The target was a cystatin domain-containing protein from Fistulifera solaris.

Target sequence: MVGGFSEIEKPEENPMLQGVTEYVQTQLPLQNQRYSFDSKKASELHLRVVQSFQQVVAGMNYRILYAVENTEGKLKGAFKVQVYDRFGDVSVTTWDDEVSVSEVSNILAGQSKLSSTDFKG

Starting antibody Fv, numbered sequentially along each chain: VH: QVQLVQSGPEVKKPGASVKVSCKASGYNFLRYYISWVRQAPGQGLEWLGWINPFQGITNYAQKFQGRVTMTTDTSTSTASMELRSLRSDDTAVYYCARLSRSFTPVPGRSSSAFFDPWGQGTLVTVSS VL: DIQMTQSPVSLSASVGDRVTITCRASQSIDDRLNWYQQKPGRAPKLLIYYADILHTGGPSRFSGRGSETEFSLTISSLQPEDFATYYCQQYYDLPFTFGQGTKLEIK

Predicted starting complex, target first:
Amino acid sequence: MVGGFSEIEKPEENPMLQGVTEYVQTQLPLQNQRYSFDSKKASELHLRVVQSFQQVVAGMNYRILYAVENTEGKLKGAFKVQVYDRFGDVSVTTWDDEVSVSEVSNILAGQSKLSSTDFKG
Amino acid sequence: QVQLVQSGPEVKKPGASVKVSCKASGYNFLRYYISWVRQAPGQGLEWLGWINPFQGITNYAQKFQGRVTMTTDTSTSTASMELRSLRSDDTAVYYCARLSRSFTPVPGRSSSAFFDPWGQGTLVTVSS
Amino acid sequence: DIQMTQSPVSLSASVGDRVTITCRASQSIDDRLNWYQQKPGRAPKLLIYYADILHTGGPSRFSGRGSETEFSLTISSLQPEDFATYYCQQYYDLPFTFGQGTKLEIK
């Protein structure tokens, strides 16, 4: 196996994740089952990186827990992704919407944490 | 405006090393890979490798593995490429370029990747 | 390594002509292909990305087509400022590779 996943500290400040997040934002209304509605409604939702892991491959794999927030910052949903960044050629390899808002709230409050094995590969 | 400005021309003897620098401005330096591409006189373009400025992760073309080192200095937004054990066929213009992305929101279409902008180029001449 | 082969190597044409430059990949690269324009003494400049998307600010007379192994760049009505060398470039796999270039000269 290529190297394992390691956690990204301060993922909200990570410039590579900022770029990946911009991509995921565009794909959310197009590919994600829960949020597959017209792009105008999806643009009223913003993604916050809650927790993330990275794995060095031929490029980088990311496992990311997103909070979905409205324009006022209110938590409206959550999901996990695995993203493959092949040197700027970015794609979402896995969508996982089986994440509760309360689970994300606990993580944001520092009361729990995911491990990299909590993601669908 | 986004700019990449490279160091001046170099003249070297075979066996020496050269270090070319590339100063970035007008964007978040840590967010984009910096690639290096060279062009021998009258010839086409050849990719040498890249560096992720945030993490220092590099990938070198097999042809240059063992002879090239790419680094960044985040405090000055500067990327550098060192090529060692120079030969006369290393004579070329060396470009740095930002590996940028853009995308159209089309289902299943990945983001694109391309070189934009490029530095002005640095002529490295290797002669005895 | 993925080899990119351009044809023709050089081309002479008149202002107003329609010209087409081709690029063939040694294996499928889906649509991960860019075109660059390079004028003498200048760095290359991105013209088309993702096989068929014109870069912002590029002249509408330029278009790209193709997928998998066969790609082309077309200039619908050649202008004097289009005198340059054109390179295709794949970004499907490392190392990134370029075609050998097509030098376009204006008669």

Every structure and effect described here was computed by prediction, not measured.

## Design 1: heavy-chain A113->I

With A113->I in heavy-chain CDR-H3, the design was a better predicted binder than the starting antibody. Alanine had rested against target G88, a loop residue. Isoleucine kept that contact and also reached target D89. Glycine has no side chain, so it can leave room for a larger neighbor, and the isoleucine probably filled some of that space. The gain came despite the loss of a salt bridge between heavy-chain R101 and target D85. This design became the baseline.

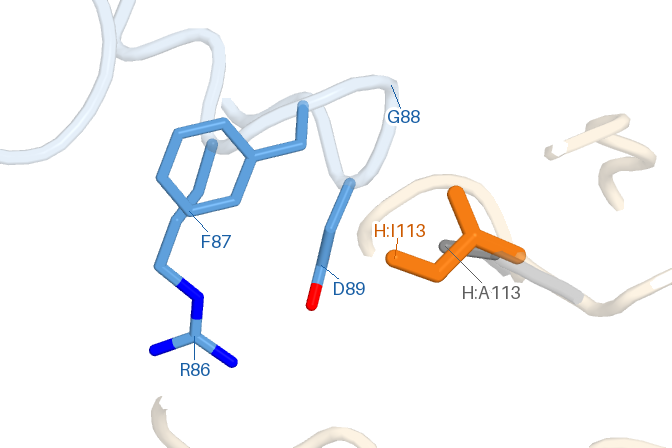
Heavy-chain A113->I beside target R86, F87, G88 and D89, with the old side chain in gray, the new one in orange and target residues in blue. Here and below, any dashes link polar atoms that lie close in one sampled model; the text follows the consensus of the predictions, so the two can differ.

## Design 2: heavy-chain R101->K

The CDR-H3 mutation R101->K was predicted to be neutral. Arginine had only grazed target G19, V20 and G88, and lysine stayed in similarly light contact with G19 and G88. Elsewhere, heavy-chain R31 gained a hydrogen bond to the backbone of target P15, without evident benefit. With its salt bridge already gone, the arginine apparently offered little that another long, positive side chain could not. The baseline was unchanged.

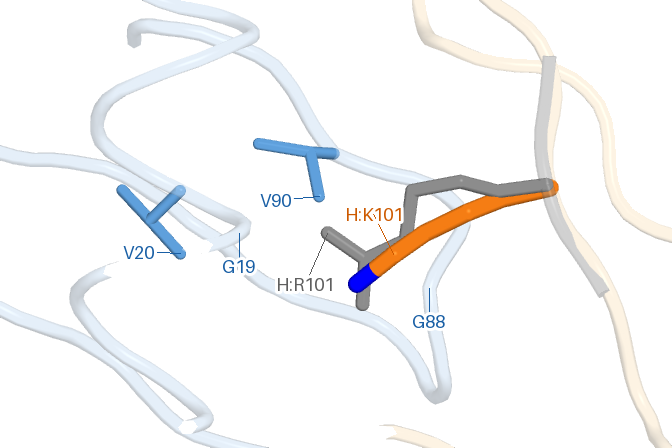
Heavy-chain R101->K with target G19, V20, G88 and V90.

## Design 3: light-chain L94->G

L94->G, in light-chain CDR-L3, left predicted binding about the same. Leucine had lain against target F87, whereas glycine merely brushed target R86. Removing a hydrophobic contact often carries a cost, but heavy-chain W50 and L99 had also met F87 in the starting design, which may have made the leucine dispensable. The mutation was not kept.

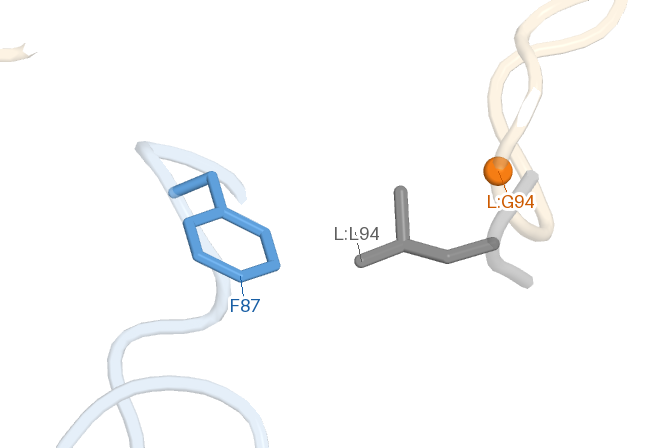
Light-chain L94->G next to target F87.

## Design 4: heavy-chain R31->Y

R31->Y, in heavy-chain CDR-H1, gave a design expected to be a much weaker binder. Arginine had lain along P15 and Q18 on the target helix, hydrogen-bonded to Q18 and formed a salt bridge with E22. The tyrosine variant could not be placed reliably on the target, so its contacts were unknown. A rigid, uncharged ring would be a poor substitute for a flexible chain ending in a positive charge, which may explain the drop. The baseline kept R31.

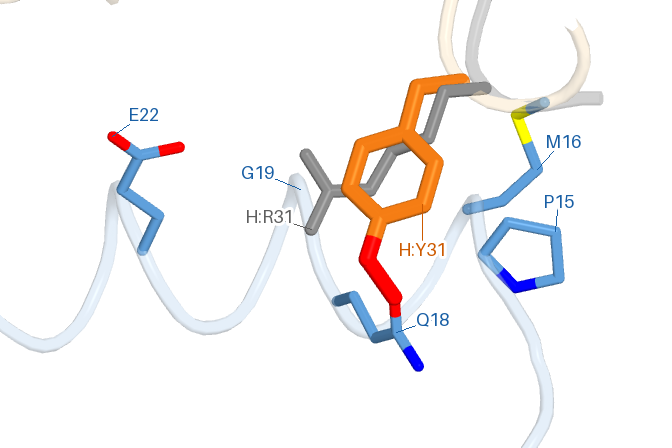
Heavy-chain R31->Y with target P15, M16, Q18, G19 and E22.

## Design 5: light-chain H55->Y and Y92->K

Together, light-chain H55->Y in CDR-L2 and Y92->K in CDR-L3 were predicted to be beneficial. Position 55 made no consistent contact with the target as either residue. Position 92 formed a backbone hydrogen bond to target R86 both before and after, as a main-chain interaction can survive a change of side chain. These contacts did not explain the gain, and neither mutation could be credited alone. Both entered the baseline.

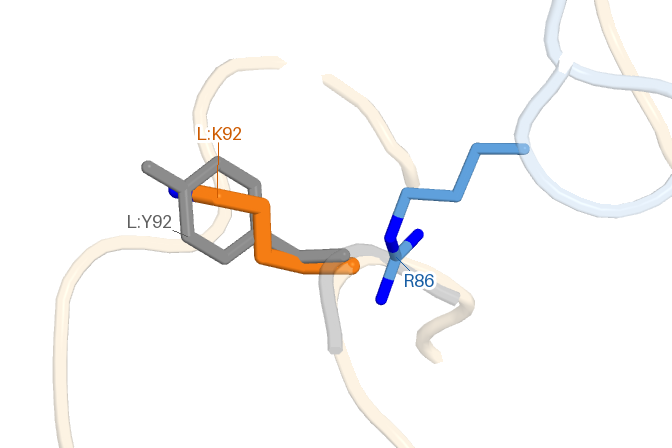
Light-chain Y92->K beside target R86.

## Design 6: heavy-chain R31->H

The design carrying heavy-chain R31->H was a poorer predicted binder. Histidine still touched target P15, but it lost arginine's hydrogen bond to the P15 backbone, the contact with Q18 and the salt bridge to E22. Histidine is shorter and mostly uncharged at neutral pH. Along with the tyrosine result, this suggested that the position needed reach and positive charge, and the baseline again retained arginine.

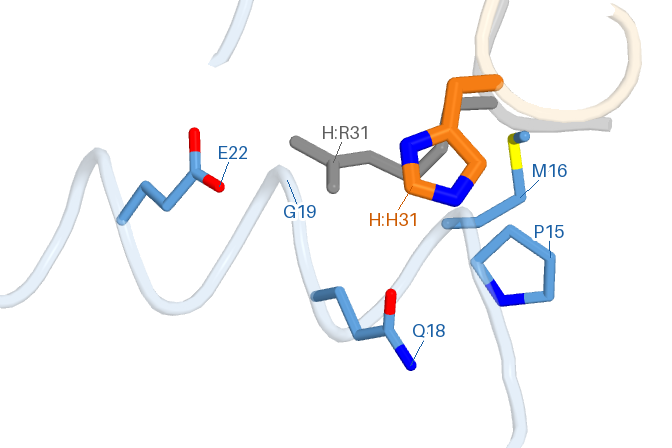
Heavy-chain R31->H with target P15, M16, Q18, G19 and E22.

## Design 7: heavy-chain L30->M and P105->A

Combining heavy-chain L30->M in CDR-H1 with P105->A in CDR-H3 was predicted to be deleterious. Methionine sat against target P15, as leucine had. At position 105, proline and alanine both made only glancing contact with the target's own L30. The contacts therefore gave no clear reason for the loss. Either mutation could have contributed, since each replaced a more constrained residue with a more flexible one. Neither was carried forward.

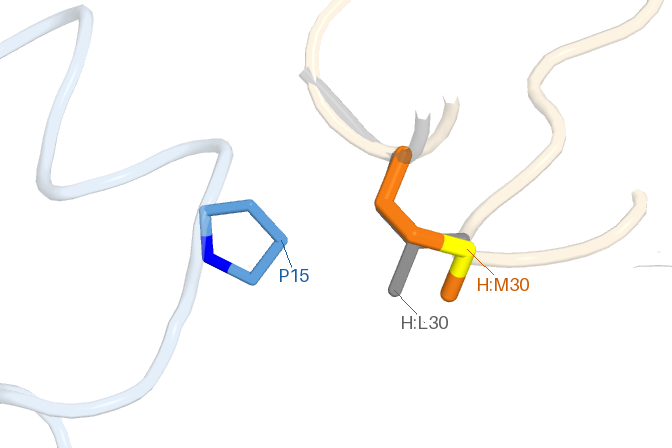
Heavy-chain L30->M against target P15.

## Design 8: heavy-chain P105->A and light-chain K92->Y

Heavy-chain P105->A, paired with the light-chain reversion K92->Y, made for a poorer predicted binder. Position 105 still just skimmed target L30, and position 92 kept its backbone hydrogen bond to target R86. The neighboring light-chain Y91, however, lost its own backbone hydrogen bond to R86. P105->A was common to this design and the previous one, which made it a suspect, but the loss of K92 could also have mattered. The baseline stood.

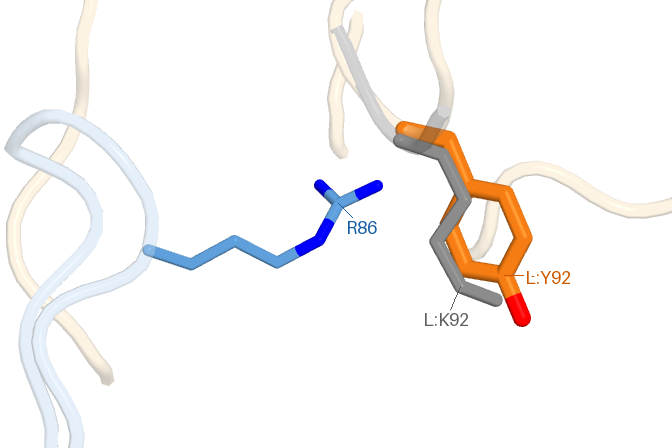
Light-chain K92->Y beside target R86.

## Design 9: heavy-chain S110->F and S111->R

With S110->F and S111->R in heavy-chain CDR-H3, the antibody was expected to be a far weaker binder. S110 had hydrogen-bonded to target D89 and touched S91. S111 had nestled against target Y23, hydrogen-bonded to the backbones of G88 and V90, and paired its own backbone with that of V90.

No dependable arrangement of the complex emerged for the variant. The serines had held the loop close to a target strand, where small hydroxyl-bearing side chains fit well, and bulky replacements probably obstructed that approach. The two effects could not be separated, and both mutations were discarded.

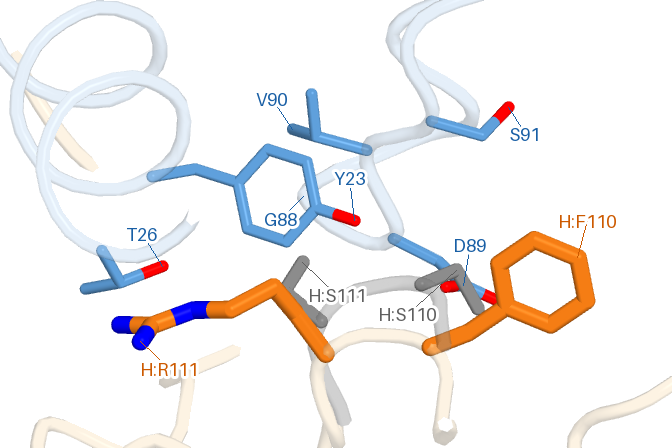
Heavy-chain S110->F and S111->R among target Y23, T26, G88, D89, V90 and S91.

## Design 10: heavy-chain N28->D

N28->D, in heavy-chain CDR-H1, was predicted to be deleterious. Asparagine had been in marginal contact with target P15 and Q18, and aspartate remained so only with Q18. Because the two residues are nearly the same shape, charge was the likelier cause. An added negative group may have been unwelcome near a helix bearing target E22, although no direct repulsion was seen. N28 stayed in the baseline.

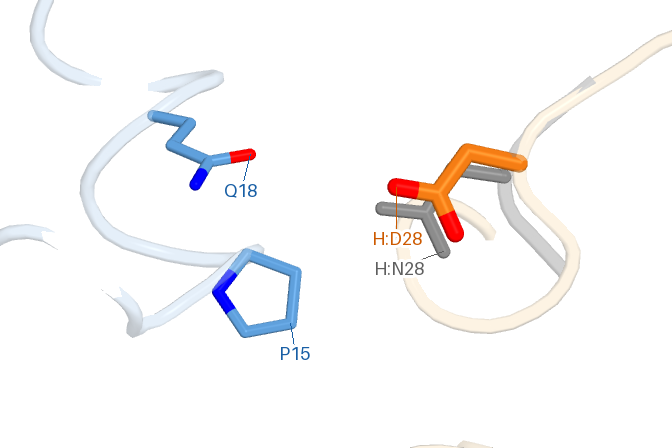
Heavy-chain N28->D near target P15 and Q18.

## Design 11: heavy-chain F54->Y and V106->T

The heavy-chain pair F54->Y in CDR-H2 and V106->T in CDR-H3 yielded a poorer predicted binder. Tyrosine covered target N14, P15 and M16 just as phenylalanine had, and threonine, like valine, only grazed target Q27 and L30. The contacts did not account for the difference. Each mutation introduced a hydroxyl group, which can be costly if it is shielded from water without a hydrogen-bond partner, but either could have been responsible. The pair was not adopted.

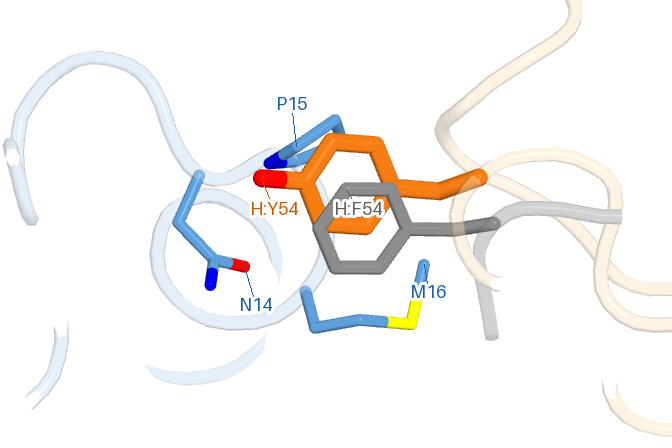
Heavy-chain F54->Y over target N14, P15 and M16.

## Design 12: heavy-chain F54->S

On its own, heavy-chain F54->S produced a much poorer predicted binder. The phenyl ring had spanned target N14, P15 and M16 at the start of the helix, while serine kept only a faint contact with M16. Proline and methionine offer nonpolar surfaces that suit an aromatic ring, and losing that coverage probably drove the decline. The baseline kept F54.

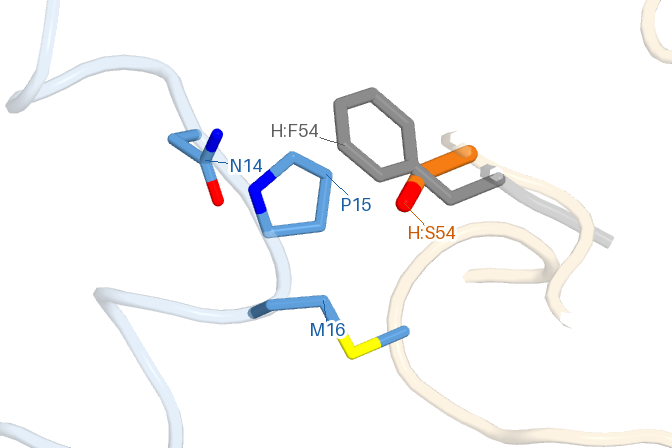
Heavy-chain F54->S with target N14, P15 and M16.

## Design 13: heavy-chain P105->V

The design with heavy-chain P105->V was expected to be a weaker binder. Valine, like proline, hardly met target L30. Nearby, however, a backbone hydrogen bond to target Q27 shifted from heavy-chain G108 to T104, hinting that CDR-H3 had rearranged. Proline restricts the backbone and may have mattered mainly for the shape of the loop, a reading that also fit both designs containing P105->A. Proline was retained.

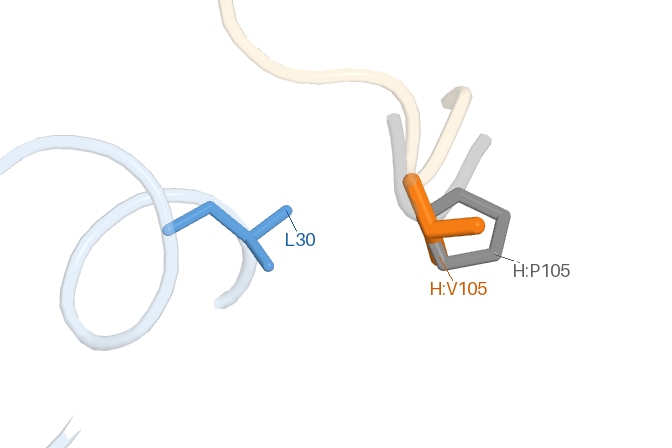
Heavy-chain P105->V near target L30.

## Design 14: heavy-chain R31->N and R101->Q

Heavy-chain R31->N and R101->Q were together predicted to be strongly deleterious. R31 had contacted target P15 and Q18, hydrogen-bonded to the P15 backbone and paired with E22. R101 had only brushed target G19, V20 and G88. The prediction did not settle on a trustworthy complex for the variant. Losing R31 was a plausible cause given the earlier substitutions there, but removing the charge at position 101 may have contributed. The baseline did not change.

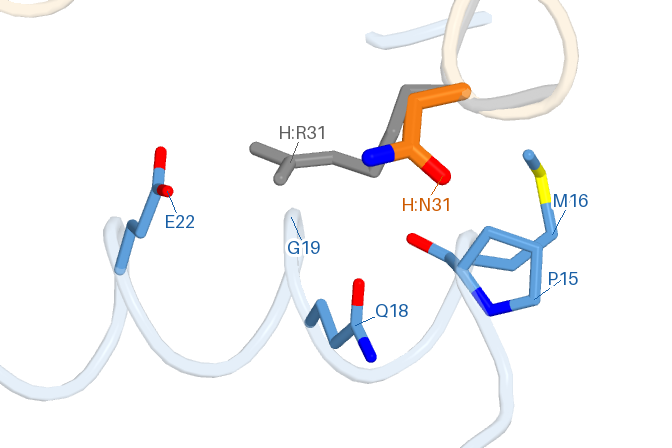
Heavy-chain R31->N, laid onto the earlier design's pose, with target P15, M16, Q18, G19 and E22.

## Design 15: heavy-chain R101->K and light-chain Y91->R

Heavy-chain R101->K with light-chain Y91->R, in CDR-L3, was expected to give a stronger binder. Lysine settled against target G88, which arginine had only skimmed. At light-chain position 91, tyrosine's backbone hydrogen bond to target R86 gave way to a salt bridge between the new arginine and target D89. R101->K alone had been neutral on an earlier baseline, so the new charge pair was the likelier source of the gain, though Y91->R was never tried by itself. Both mutations were kept.

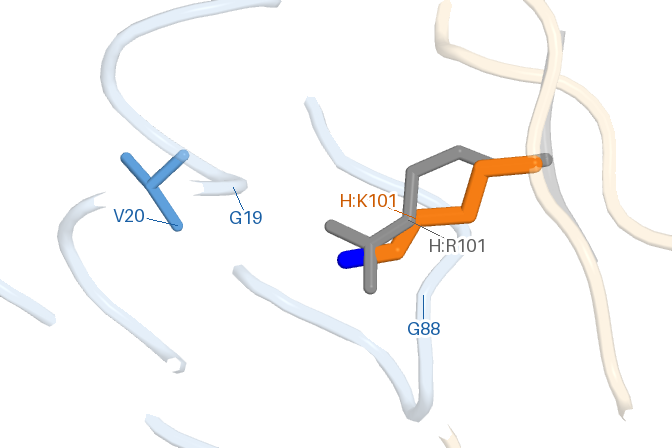
Heavy-chain R101->K with target G19, V20 and G88.

## The final design

Design 15 was the best overall and a far better predicted binder than the starting antibody, with moderate confidence in its modelled interface. It carried heavy-chain R101->K and A113->I, and light-chain H55->Y, Y91->R and Y92->K.

Final sequence: VH: QVQLVQSGPEVKKPGASVKVSCKASGYNFLRYYISWVRQAPGQGLEWLGWINPFQGITNYAQKFQGRVTMTTDTSTSTASMELRSLRSDDTAVYYCARLSKSFTPVPGRSSSIFFDPWGQGTLVTVSS VL: DIQMTQSPVSLSASVGDRVTITCRASQSIDDRLNWYQQKPGRAPKLLIYYADILYTGGPSRFSGRGSETEFSLTISSLQPEDFATYYCQQRKDLPFTFGQGTKLEIK

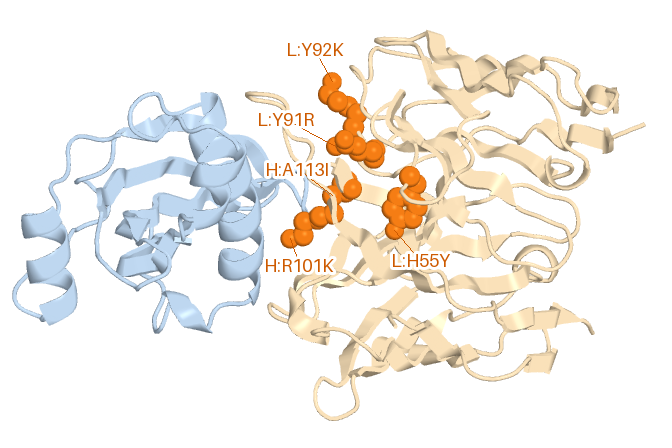
The whole final complex, with the target in pale blue, the binder in pale orange and side chains that differ from the start as orange spheres.

## What the predictions favored

Along the target helix, the predictions favored a long, positive side chain at heavy-chain 31 to reach E22, and a nonpolar aromatic ring at heavy-chain 54 to cover N14, P15 and M16. CDR-H3 ran farther along the helix, with F103 against target E22, Y23 and T26, and P105 probably holding the loop in shape.

Around target residues R86 to S91, they favored small serines at heavy-chain 110 and 111 and the larger, hydrophobic isoleucine at 113. Target D89 paired with light-chain R32 and R91, and target R86 with light-chain D93. Target F87 met heavy-chain Y33 and W50 as well as light-chain L94, whose side chain appeared dispensable.

The changes to avoid, by these predictions, were removing the charge and reach of heavy-chain R31, shrinking F54, replacing P105, placing an acid at heavy-chain 28, and putting bulky residues in place of the serine pair.